User: The target is the Replication-associated protein from Bdelloidea, possibly just one domain of it.

Target sequence: MIKRSLKAIDTWTKSFPHCTPTLREVVNRWIQEEFYRTSRAKCLILIGPKGTGKTTFAQSLPGQHNYFNGHWRLDNWNDSASYLIFDDIPWDQFEELGFPFKKYLLTQNGITIATDTNTEIIEIDVAQPAIVLLEPGQSEGALGRQPLTYEDECEATFWQQRAIIYRMGPNEFFHKPRDDQHNLDN

Starting minibinder: MDKKIEEALDRLLRKGKNITVAPINADVSGLSEEERKAYAKKYRELQEKLDKLQEERRKREEQ

Co-folded model of the target and the binder:
């Protein structure tokens, strides 16, 4: 576990030499503590603007991954994948896009997804840690709002316990934004 | 279809599995906002029933 985490960190940091320091430290801590867990890993929730390299970073980690950027679908599900990526799935609309409940899907809690085909039920074990990529003021949804009800407060507390939530600052990135660098080379 | 799903869920619950339900492909692209909410409500109600059954199982097993 520790040796794999150090190798993974060495690999991705070499691929992103301009990653800003605080972002790098948050991600490296998550890799050290969660990415290789076999159960109950906290998911990583990164909230930041387009063009900062979030998706490229998430797809650069070791192993295969299952990638979601729209509605829930299993036709490309890979049982051999070691992690999950949810890319710009609106936080408040997972259920409307057909996803299993986030508290089961994102928490590596040994949940079996029971699903229906023509004549049989397919069972899929969710045993992978997850990365969630969101944009501030858009897909971040309730994560960017003050809780107003007791139910909202309970939900917020749940995710503070079950996720590593990091909001990228205005000068943070995995790689320099190409379109936002008019002071460089454009 | 619901009856087959409920029978499979009962089997999995008896094995002590923690369960959620989802479709194989949730292509909601042609649905209105109201239709997507109705779709989500269907699965939410089923999951709430499952959560109660799973919690009851856990309480019995801790005795």
């Amino acid at each position: 576990m520790i040796k794999r985490s150090l190798k993974a960190i060495d690999t991705w940091t070499k691929s992103f030499p301009h990653c800003t320091p605080t972002l790098r430290e948050v991600v490296n801590r998550w890799i050290q503590e969660e990415f290789y867990r076999t159960s109950r890993a906290k998911c990583l929730i990164l909230i930041g603007p387009k063009g900062t390299g979030k998706t490229t970073f998430a797809q650069s980690l070791p192993g295969q991954h299952n990638y979601f950027n729209g509605h829930w679908r299993l036709d490309n599900w890979n049982d051999s994948a070691s992690y999950l990526i949810f890319d710009d799935i609106p936080w408040d609309q997972f259920e409307e896009l057909g996803f299993p409940f986030k508290k089961y899907l994102l928490t590596q809690n040994g949940i079996t997804i029971a699903t229906d085909t023509n004549t049989e039920i397919i069972e899929i074990d969710v045993a992978q840690p997850a990365i969630v990529l969101l944009e501030p003021g858009q897909s971040e949804g309730a994560l960017g709002r003050q809780p107003l009800t007791y139910e909202d407060e309970c939900e917020a507390t749940f995710w503070q316990q079950r996720a590593i939530i990091y909001r990228m600052g205005p000068n943070e990135f995995f790689h320099k934004p190409r379109d936002d660098q008019h002071n460089l080379d454009n | 279809m619901d009856k087959k799903i409920e029978e499979a869920l009962d089997r999995l619950l008896r094995k002590g599995k923690n369960i959620t339900v989802a479709p194989i492909n949730a292509d909601v692209s042609g649905l209105s906002e109201e239709e997507r909410k109705a779709y989500a409500k269907k699965y939410r109600e089923l999951q709430e029933k499952l959560d109660k059954l799973q919690e009851e199982r856990r309480k019995r097993e801790e005795q």

All structures and binding effects here are predicted by models, and none is an experimental result.

The first mutant carries M1N, A8L, T20L and D27Q. Binder Ala8 rests on target Ile121, Thr20 rests on Tyr104, Asp27 grazes His71, and Met1 has no stable contact. How does it fare?

Model: It shows a large predicted loss, so the starting design remains the current lead. Leu20 reaches target Pro100, Tyr104, Ile111 and Ile113 and forms backbone hydrogen bonds with Thr112 and Ala114. Leu8 stays on Ile121, while Asn1 and Gln27 hold nothing. Binder Ala26 leaves Gly98, but these contacts do not explain so large a drop.

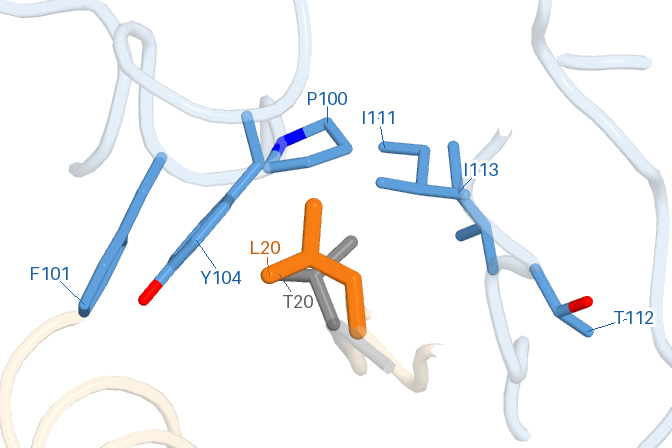
T20L near target Pro100, Tyr104 and Ile113, with the old side chain gray, the new one orange and target residues blue. Each close-up shows one of several predicted models, with close polar atoms joined by dashes; the description keeps to bonds found in a majority of the models.

User: What about T20Q, V28L, Q47M and D51W? Besides Thr20 on target Tyr104, binder Val28 touches Leu97, Gln47 lies against Phe101 and Tyr104, and Asp51 makes a salt bridge with Lys103 and a hydrogen bond to Tyr104.

Model: This mutant is expected to be a weaker binder. Gln20 hydrogen-bonds to the target's Phe101 backbone and Leu28 keeps Leu97, but Met47 disengages, and Trp51 trades both polar links for contact with Phe101. Losing the second helix's hold around Tyr104 is a plausible cause.

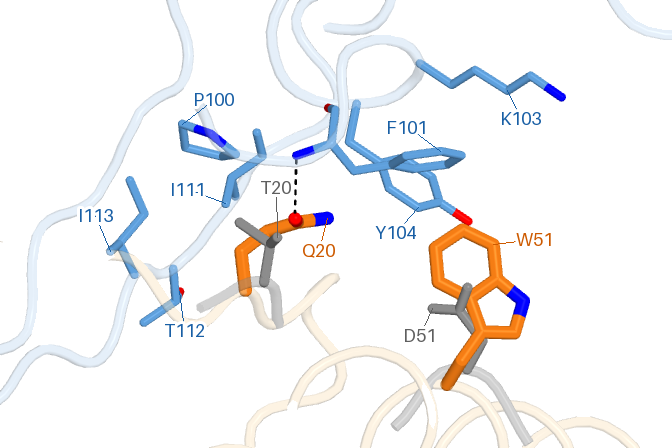
T20Q and D51W beside target Phe101, Lys103 and Tyr104.

User: Take T20M, A22M, A26I and V28K. Binder Thr20 meets target Tyr104, Ala22 meets Trp72 and Pro100, and Val28 meets Leu97. Ala26 touches Trp72 and Gly98, and its backbone bonds to His71 and Trp72.

Model: The set is predicted to be strongly deleterious. The complex cannot be placed reliably, so there are no new contacts to read. Enlarging four interface residues together may crowd the binder's strand and loop.

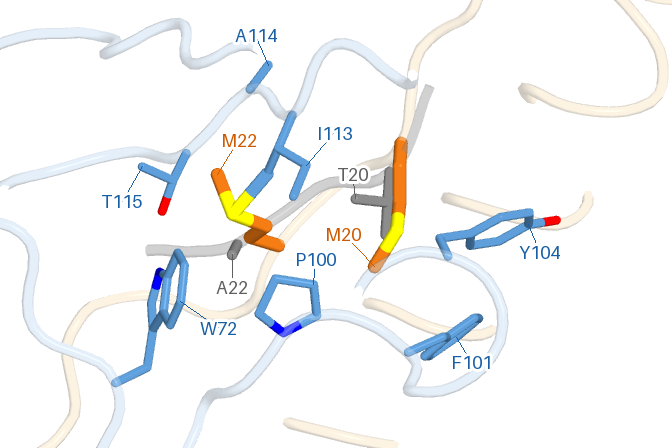
A22M and T20M with target Trp72, Pro100 and Tyr104.

User: And A40S alone? Binder Ala40, in the second helix, sits against target Glu95 and Glu96.

Model: The predicted effect is neutral, and the current lead stands. Ser40 keeps Glu95 but lets go of Glu96. Serine is nearly as small as alanine, which probably makes it tolerable.

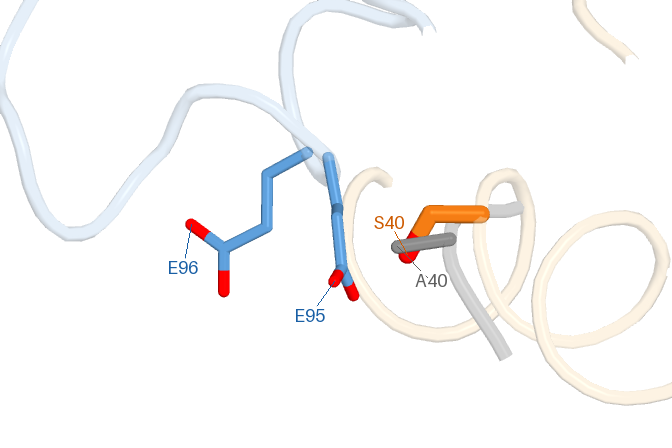
A40S next to target Glu95 and Glu96.

User: How about I5V, K17R, R36P and K37R? Binder Lys37 leans on target Glu96, while Ile5, Lys17 and Arg36 only brush Ile121, Asp125 and Glu96, respectively.

Model: That mutant is inferior by the score. Val5 settles on target Ile121, and Arg17 gains Ile111 and a salt bridge with Asp125. However, Pro36 and Arg37 only skim Glu96, and binder Ala26 and Val28 lose Gly98 and Leu97. Proline lacks a backbone hydrogen-bond donor and may disturb the helix and neighboring loop.

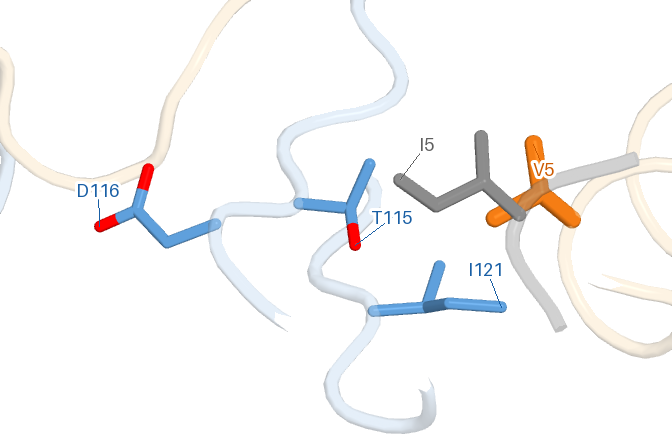
I5V near target Thr115, Asp116 and Ile121.

User: Consider N18I, P23N, A40D and Q54I. Binder Asn18 grazes target Asn109, Gly110 and Ile111, and Gln54 grazes Tyr104. Pro23 lies on Trp72 and bonds to it through the backbone, and Ala40 touches Glu95 and Glu96.

Model: A predicted loss results. Ile18 reaches target Tyr104 and Asn23 keeps only the backbone bond, while Asp40 and Ile54 make no lasting contact. Binder Arg44 also loses Phe101 and its salt bridge with Glu95. Repulsion between Asp40 and the two glutamates is a likely contributor.

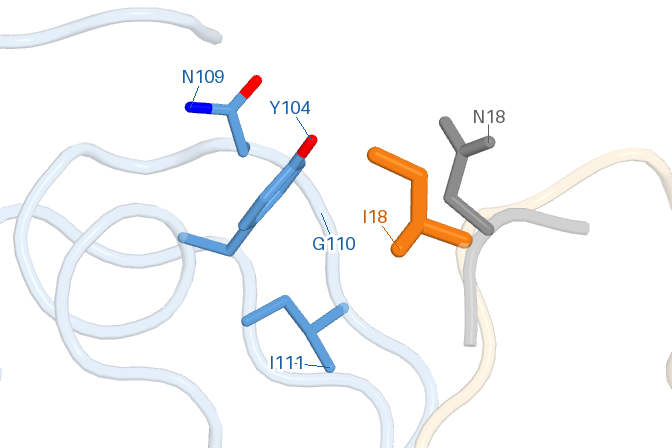
N18I among target Tyr104, Asn109, Gly110 and Ile111.

User: What happens with M1V, L9Q, N25E and R44K? Binder Met1 and Leu9 have no stable partners, Asn25 brushes target His71, Trp72 and Arg73, and Arg44 pairs with Glu95 while lying on Phe101.

Model: The mutant is expected to be a much weaker binder, and no trustworthy binding arrangement emerges. Lysine keeps the charge but lacks arginine's flat, branched tip, and Gln9 might weaken the binder's own fold. Both explanations are speculative.

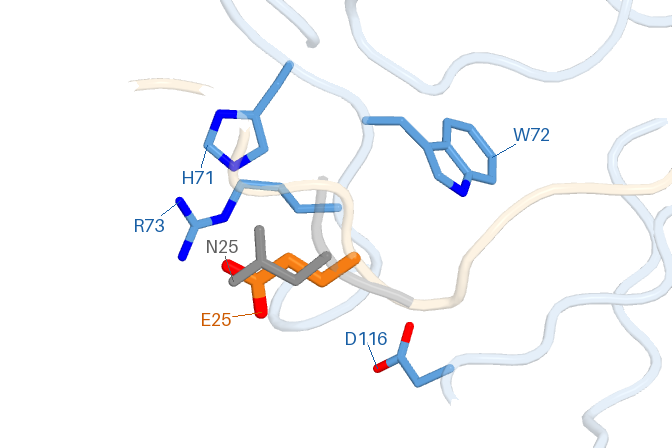
N25E beside target His71, Trp72 and Arg73.

User: And T20A by itself? Thr20, on the binder's strand, touches target Tyr104.

Model: It gives a predicted gain and becomes the current lead. Ala20 keeps Tyr104 and adds a backbone hydrogen bond with target Thr112, although binder Ile24 loses Asp116. The small side chain probably lets the two strands pair comfortably. Leucine also made that bond, so the bond alone may not be the whole explanation.

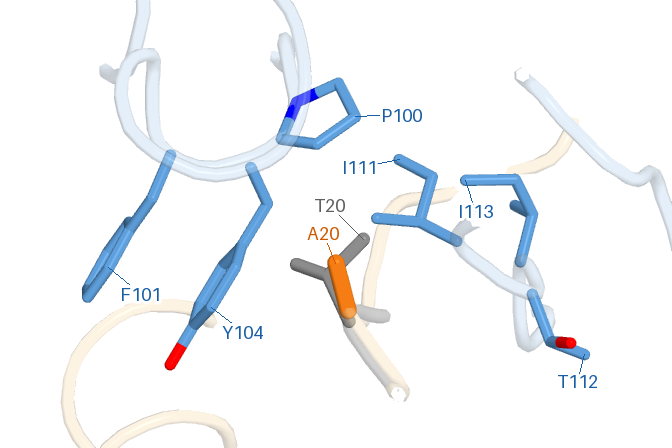
T20A with target Tyr104, Ile111, Thr112 and Ile113.

User: On that background, what of I5L, L9I, I19V and I24K? Binder Ile5 skims target Asp116 and Ile121, Leu9 has no partner, and Ile19 skims Thr112. Ile24 touches Thr115 and Ile122 and pairs its backbone with Leu74.

Model: The combination is predicted to be beneficial, and all four carry into the current lead. Leu5 nestles against target Ala114, Asp116 and Ile121, while Ile9 and Val19 make only light contacts. Lys24 gives up Thr115 but keeps Ile122 and the backbone bond. Binder Lys4 gains Ile121, and Asn25 gains Arg73. A closer fit of the first helix may be responsible, though no substitution is isolated.

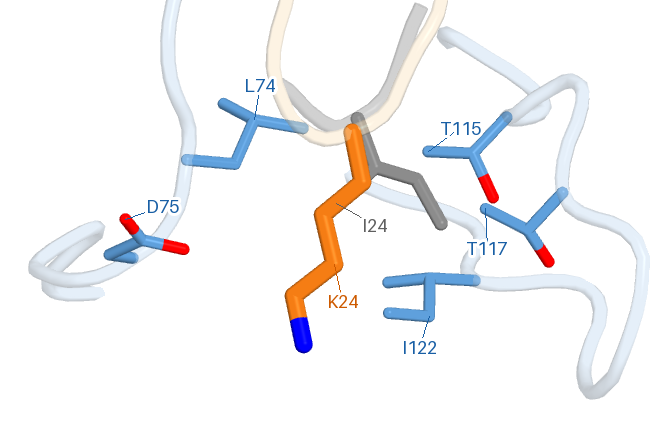
I24K near target Leu74, Thr115 and Ile122.

User: What does R57Y do? Binder Arg57, late in the second helix, has no stable target contact.

Model: Predicted binding is essentially unchanged, so the substitution is not kept here. Tyr57 finds no partner either, presumably because it lies too far from the target.

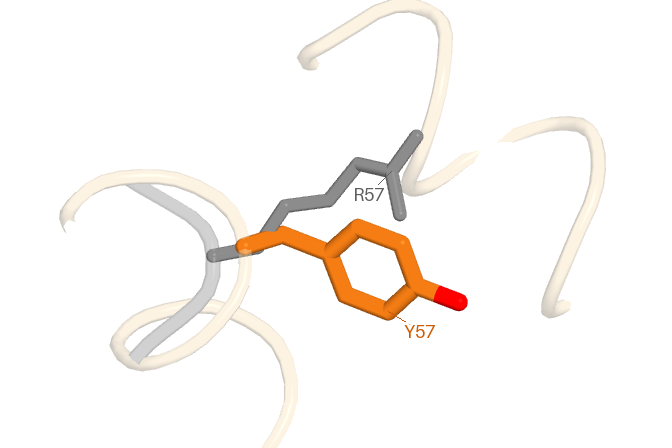
R57Y, with no target residue near enough to draw.

User: Take L5I, A8R, N18P and A20L. Binder Leu5 touches target Ala114, Asp116 and Ile121, and Ala8 grazes Ile121 and Glu123. Asn18 pairs its backbone with Thr112, as does Ala20, which also bonds to Ala114 and touches Ile111.

Model: By the score, this is inferior to the current lead. Arg8 gains a salt bridge with target Glu123, Pro18 and Leu20 both reach Tyr104, and the strand pairing survives. But Ile5 retains only Ile121, and binder Gln47 and Asp51 lose Tyr104. The bulkier strand may displace the second helix from that ring.

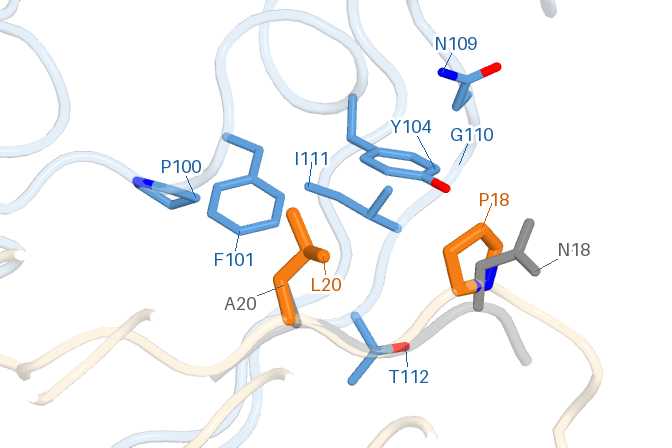
A20L and N18P near target Pro100, Tyr104 and Ile111.

User: How about L5N, L12A, K24R and R44E? Binder Leu5 covers target Ala114, Asp116 and Ile121, and Leu12 touches Thr112 and Glu123. Lys24 contacts Leu74 and Ile122, and Arg44 holds Glu95 and Phe101.

Model: The predicted loss is large. Arg24 adds hydrogen bonds to target Asp116 and Glu120, but Asn5 keeps only Ile121, Ala12 shifts to Ile111, and Glu44 hardly meets Glu95. Turning a salt bridge into a pair of like charges probably hurts, as may removing two leucines from the first helix.

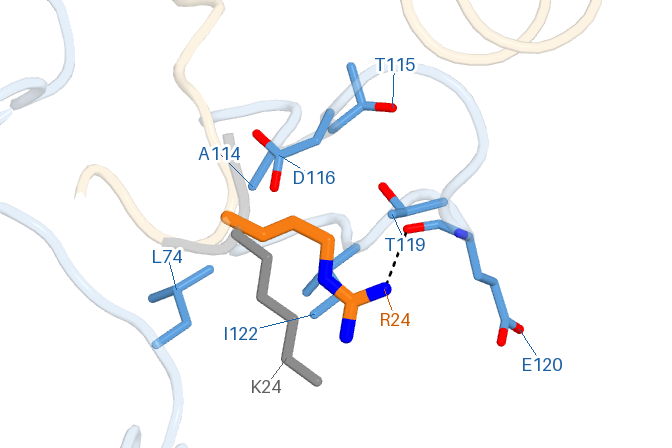
K24R among target Leu74, Asp116, Glu120 and Ile122.

User: And K4R, K37L, A40F and Q47L? Binder Lys4 touches target Ile121, Lys37 touches Glu96, Ala40 meets Glu95 and Glu96, and Gln47 meets Phe101 and Tyr104.

Model: Together they are predicted to be highly deleterious. Arg4 adds a bond to the target's Thr119 backbone, Leu37 nearly leaves Glu96, and Leu47 swaps Tyr104 for Pro100. Phe40 moves onto His71, Leu97 and Gly98, while binder Ala26 loses its packing and backbone pairing with Trp72. The large ring may pry that loop away.

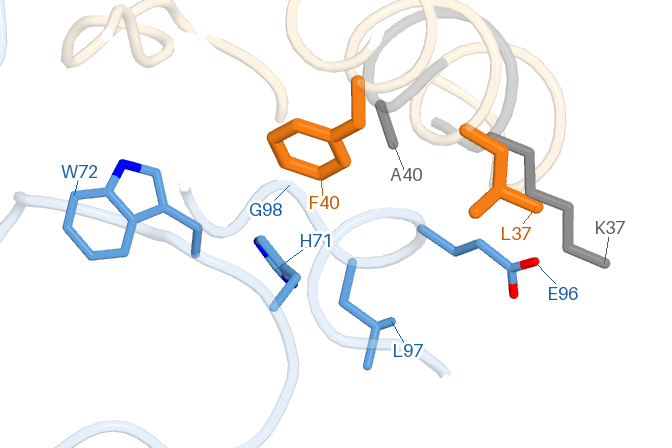
A40F and K37L near target His71, Trp72, Glu96 and Leu97, with the old binder overlaid on the new pose.

User: What about R36L alone? Binder Arg36 only brushes target Glu96.

Model: The mutant is expected to be a weaker binder. Leu36 still brushes Glu96, and binder Ala26 gains a bond to His71, but Val28 loses Leu97 and Lys37 loses Glu96. Positive charge may help position the helix beside this acidic patch even without a firm salt bridge.

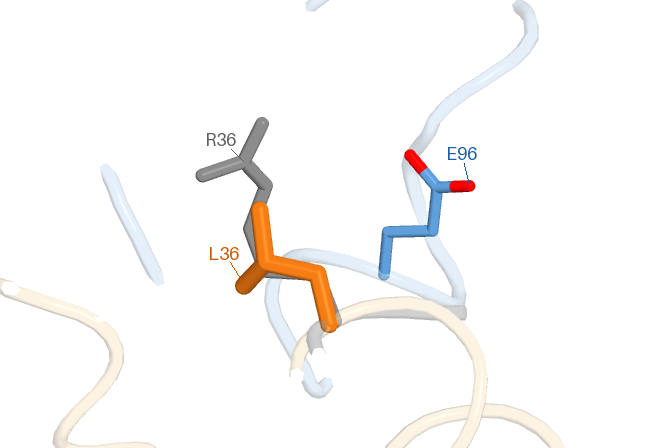
R36L beside target Glu96.

User: Consider N18I, A22Y, K24I and R57Y. Binder Asn18 pairs with the target's Thr112 backbone. Ala22 touches Trp72 and Pro100 and pairs with Ala114 and Asp116. Lys24 contacts Leu74 and Ile122, and Arg57 has no partner.

Model: This mutant is superior by the score and becomes the current lead. Ile18 adds packing on target Tyr104 and Ile111. Tyr22 spreads across Trp72, Gly98, Phe99 and Pro100, its backbone now bonding to Ala114 and Thr115. Ile24 lies against Leu74, Thr115 and Thr117. Fuller nonpolar packing along the strand probably outweighs binder Leu5 and Pro23 losing some contact. Tyr57, still unengaged and neutral alone, likely adds little, and the credit cannot be divided among the others.

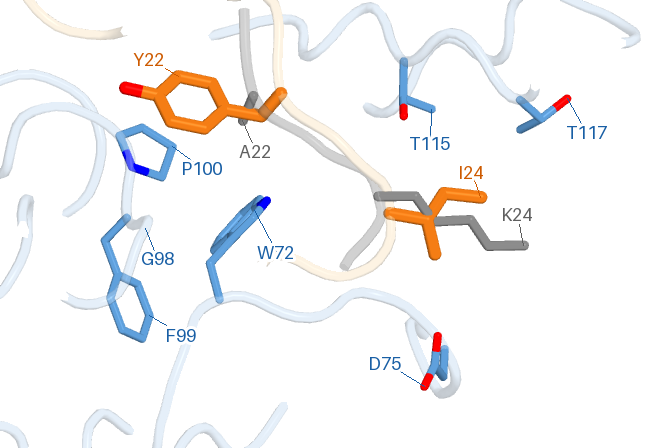
A22Y and K24I with target Trp72, Phe99, Pro100, Thr115 and Thr117.

User: Which design is best overall?

Model: That last mutant, with a large predicted gain over the start and a confidently modelled interface. It carries I5L, L9I, N18I, I19V, T20A, A22Y and R57Y, with position 24 back to isoleucine.

Final sequence: MDKKLEEAIDRLLRKGKIVAVYPINADVSGLSEEERKAYAKKYRELQEKLDKLQEEYRKREEQ

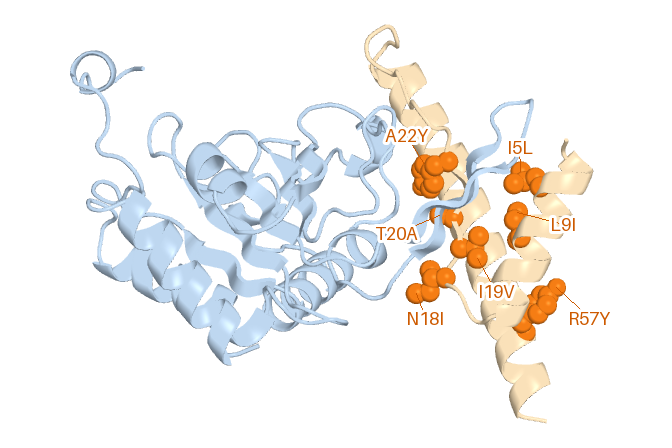
The final complex, with the target pale blue, the binder pale orange and side chains that differ from the start as orange spheres.

User: So what does this target want from a binder?

Model: The predictions favor a strand that pairs with target Thr112 and Ala114, followed by a loop that bonds to Trp72 and Leu74. Alanine at binder position 20 is the only gain traced to one substitution. Around it, the best design has nonpolar Ile18 on Tyr104 and Ile111, aromatic Tyr22 against Trp72 and Pro100, and small Ala26 on Trp72. Position 24 accepts isoleucine or lysine.

On the first helix, the predictions favor leucines at 5 and 12, facing target Ile121 and Thr112, with Arg11 paired to Glu123. On the second, they favor Arg36 near Glu96, a small residue at 40, Arg44 against Glu95 and Phe101, and polar Gln47 and Asp51 at Tyr104.

They disfavor leucine at 36 and, with less certainty because other substitutions came along, proline at 36, bulk at 20 or 40, and acidic residues facing target Glu95 and Glu96. New contacts rarely paid off in the predictions when established ones were lost around Tyr104 or that acidic patch.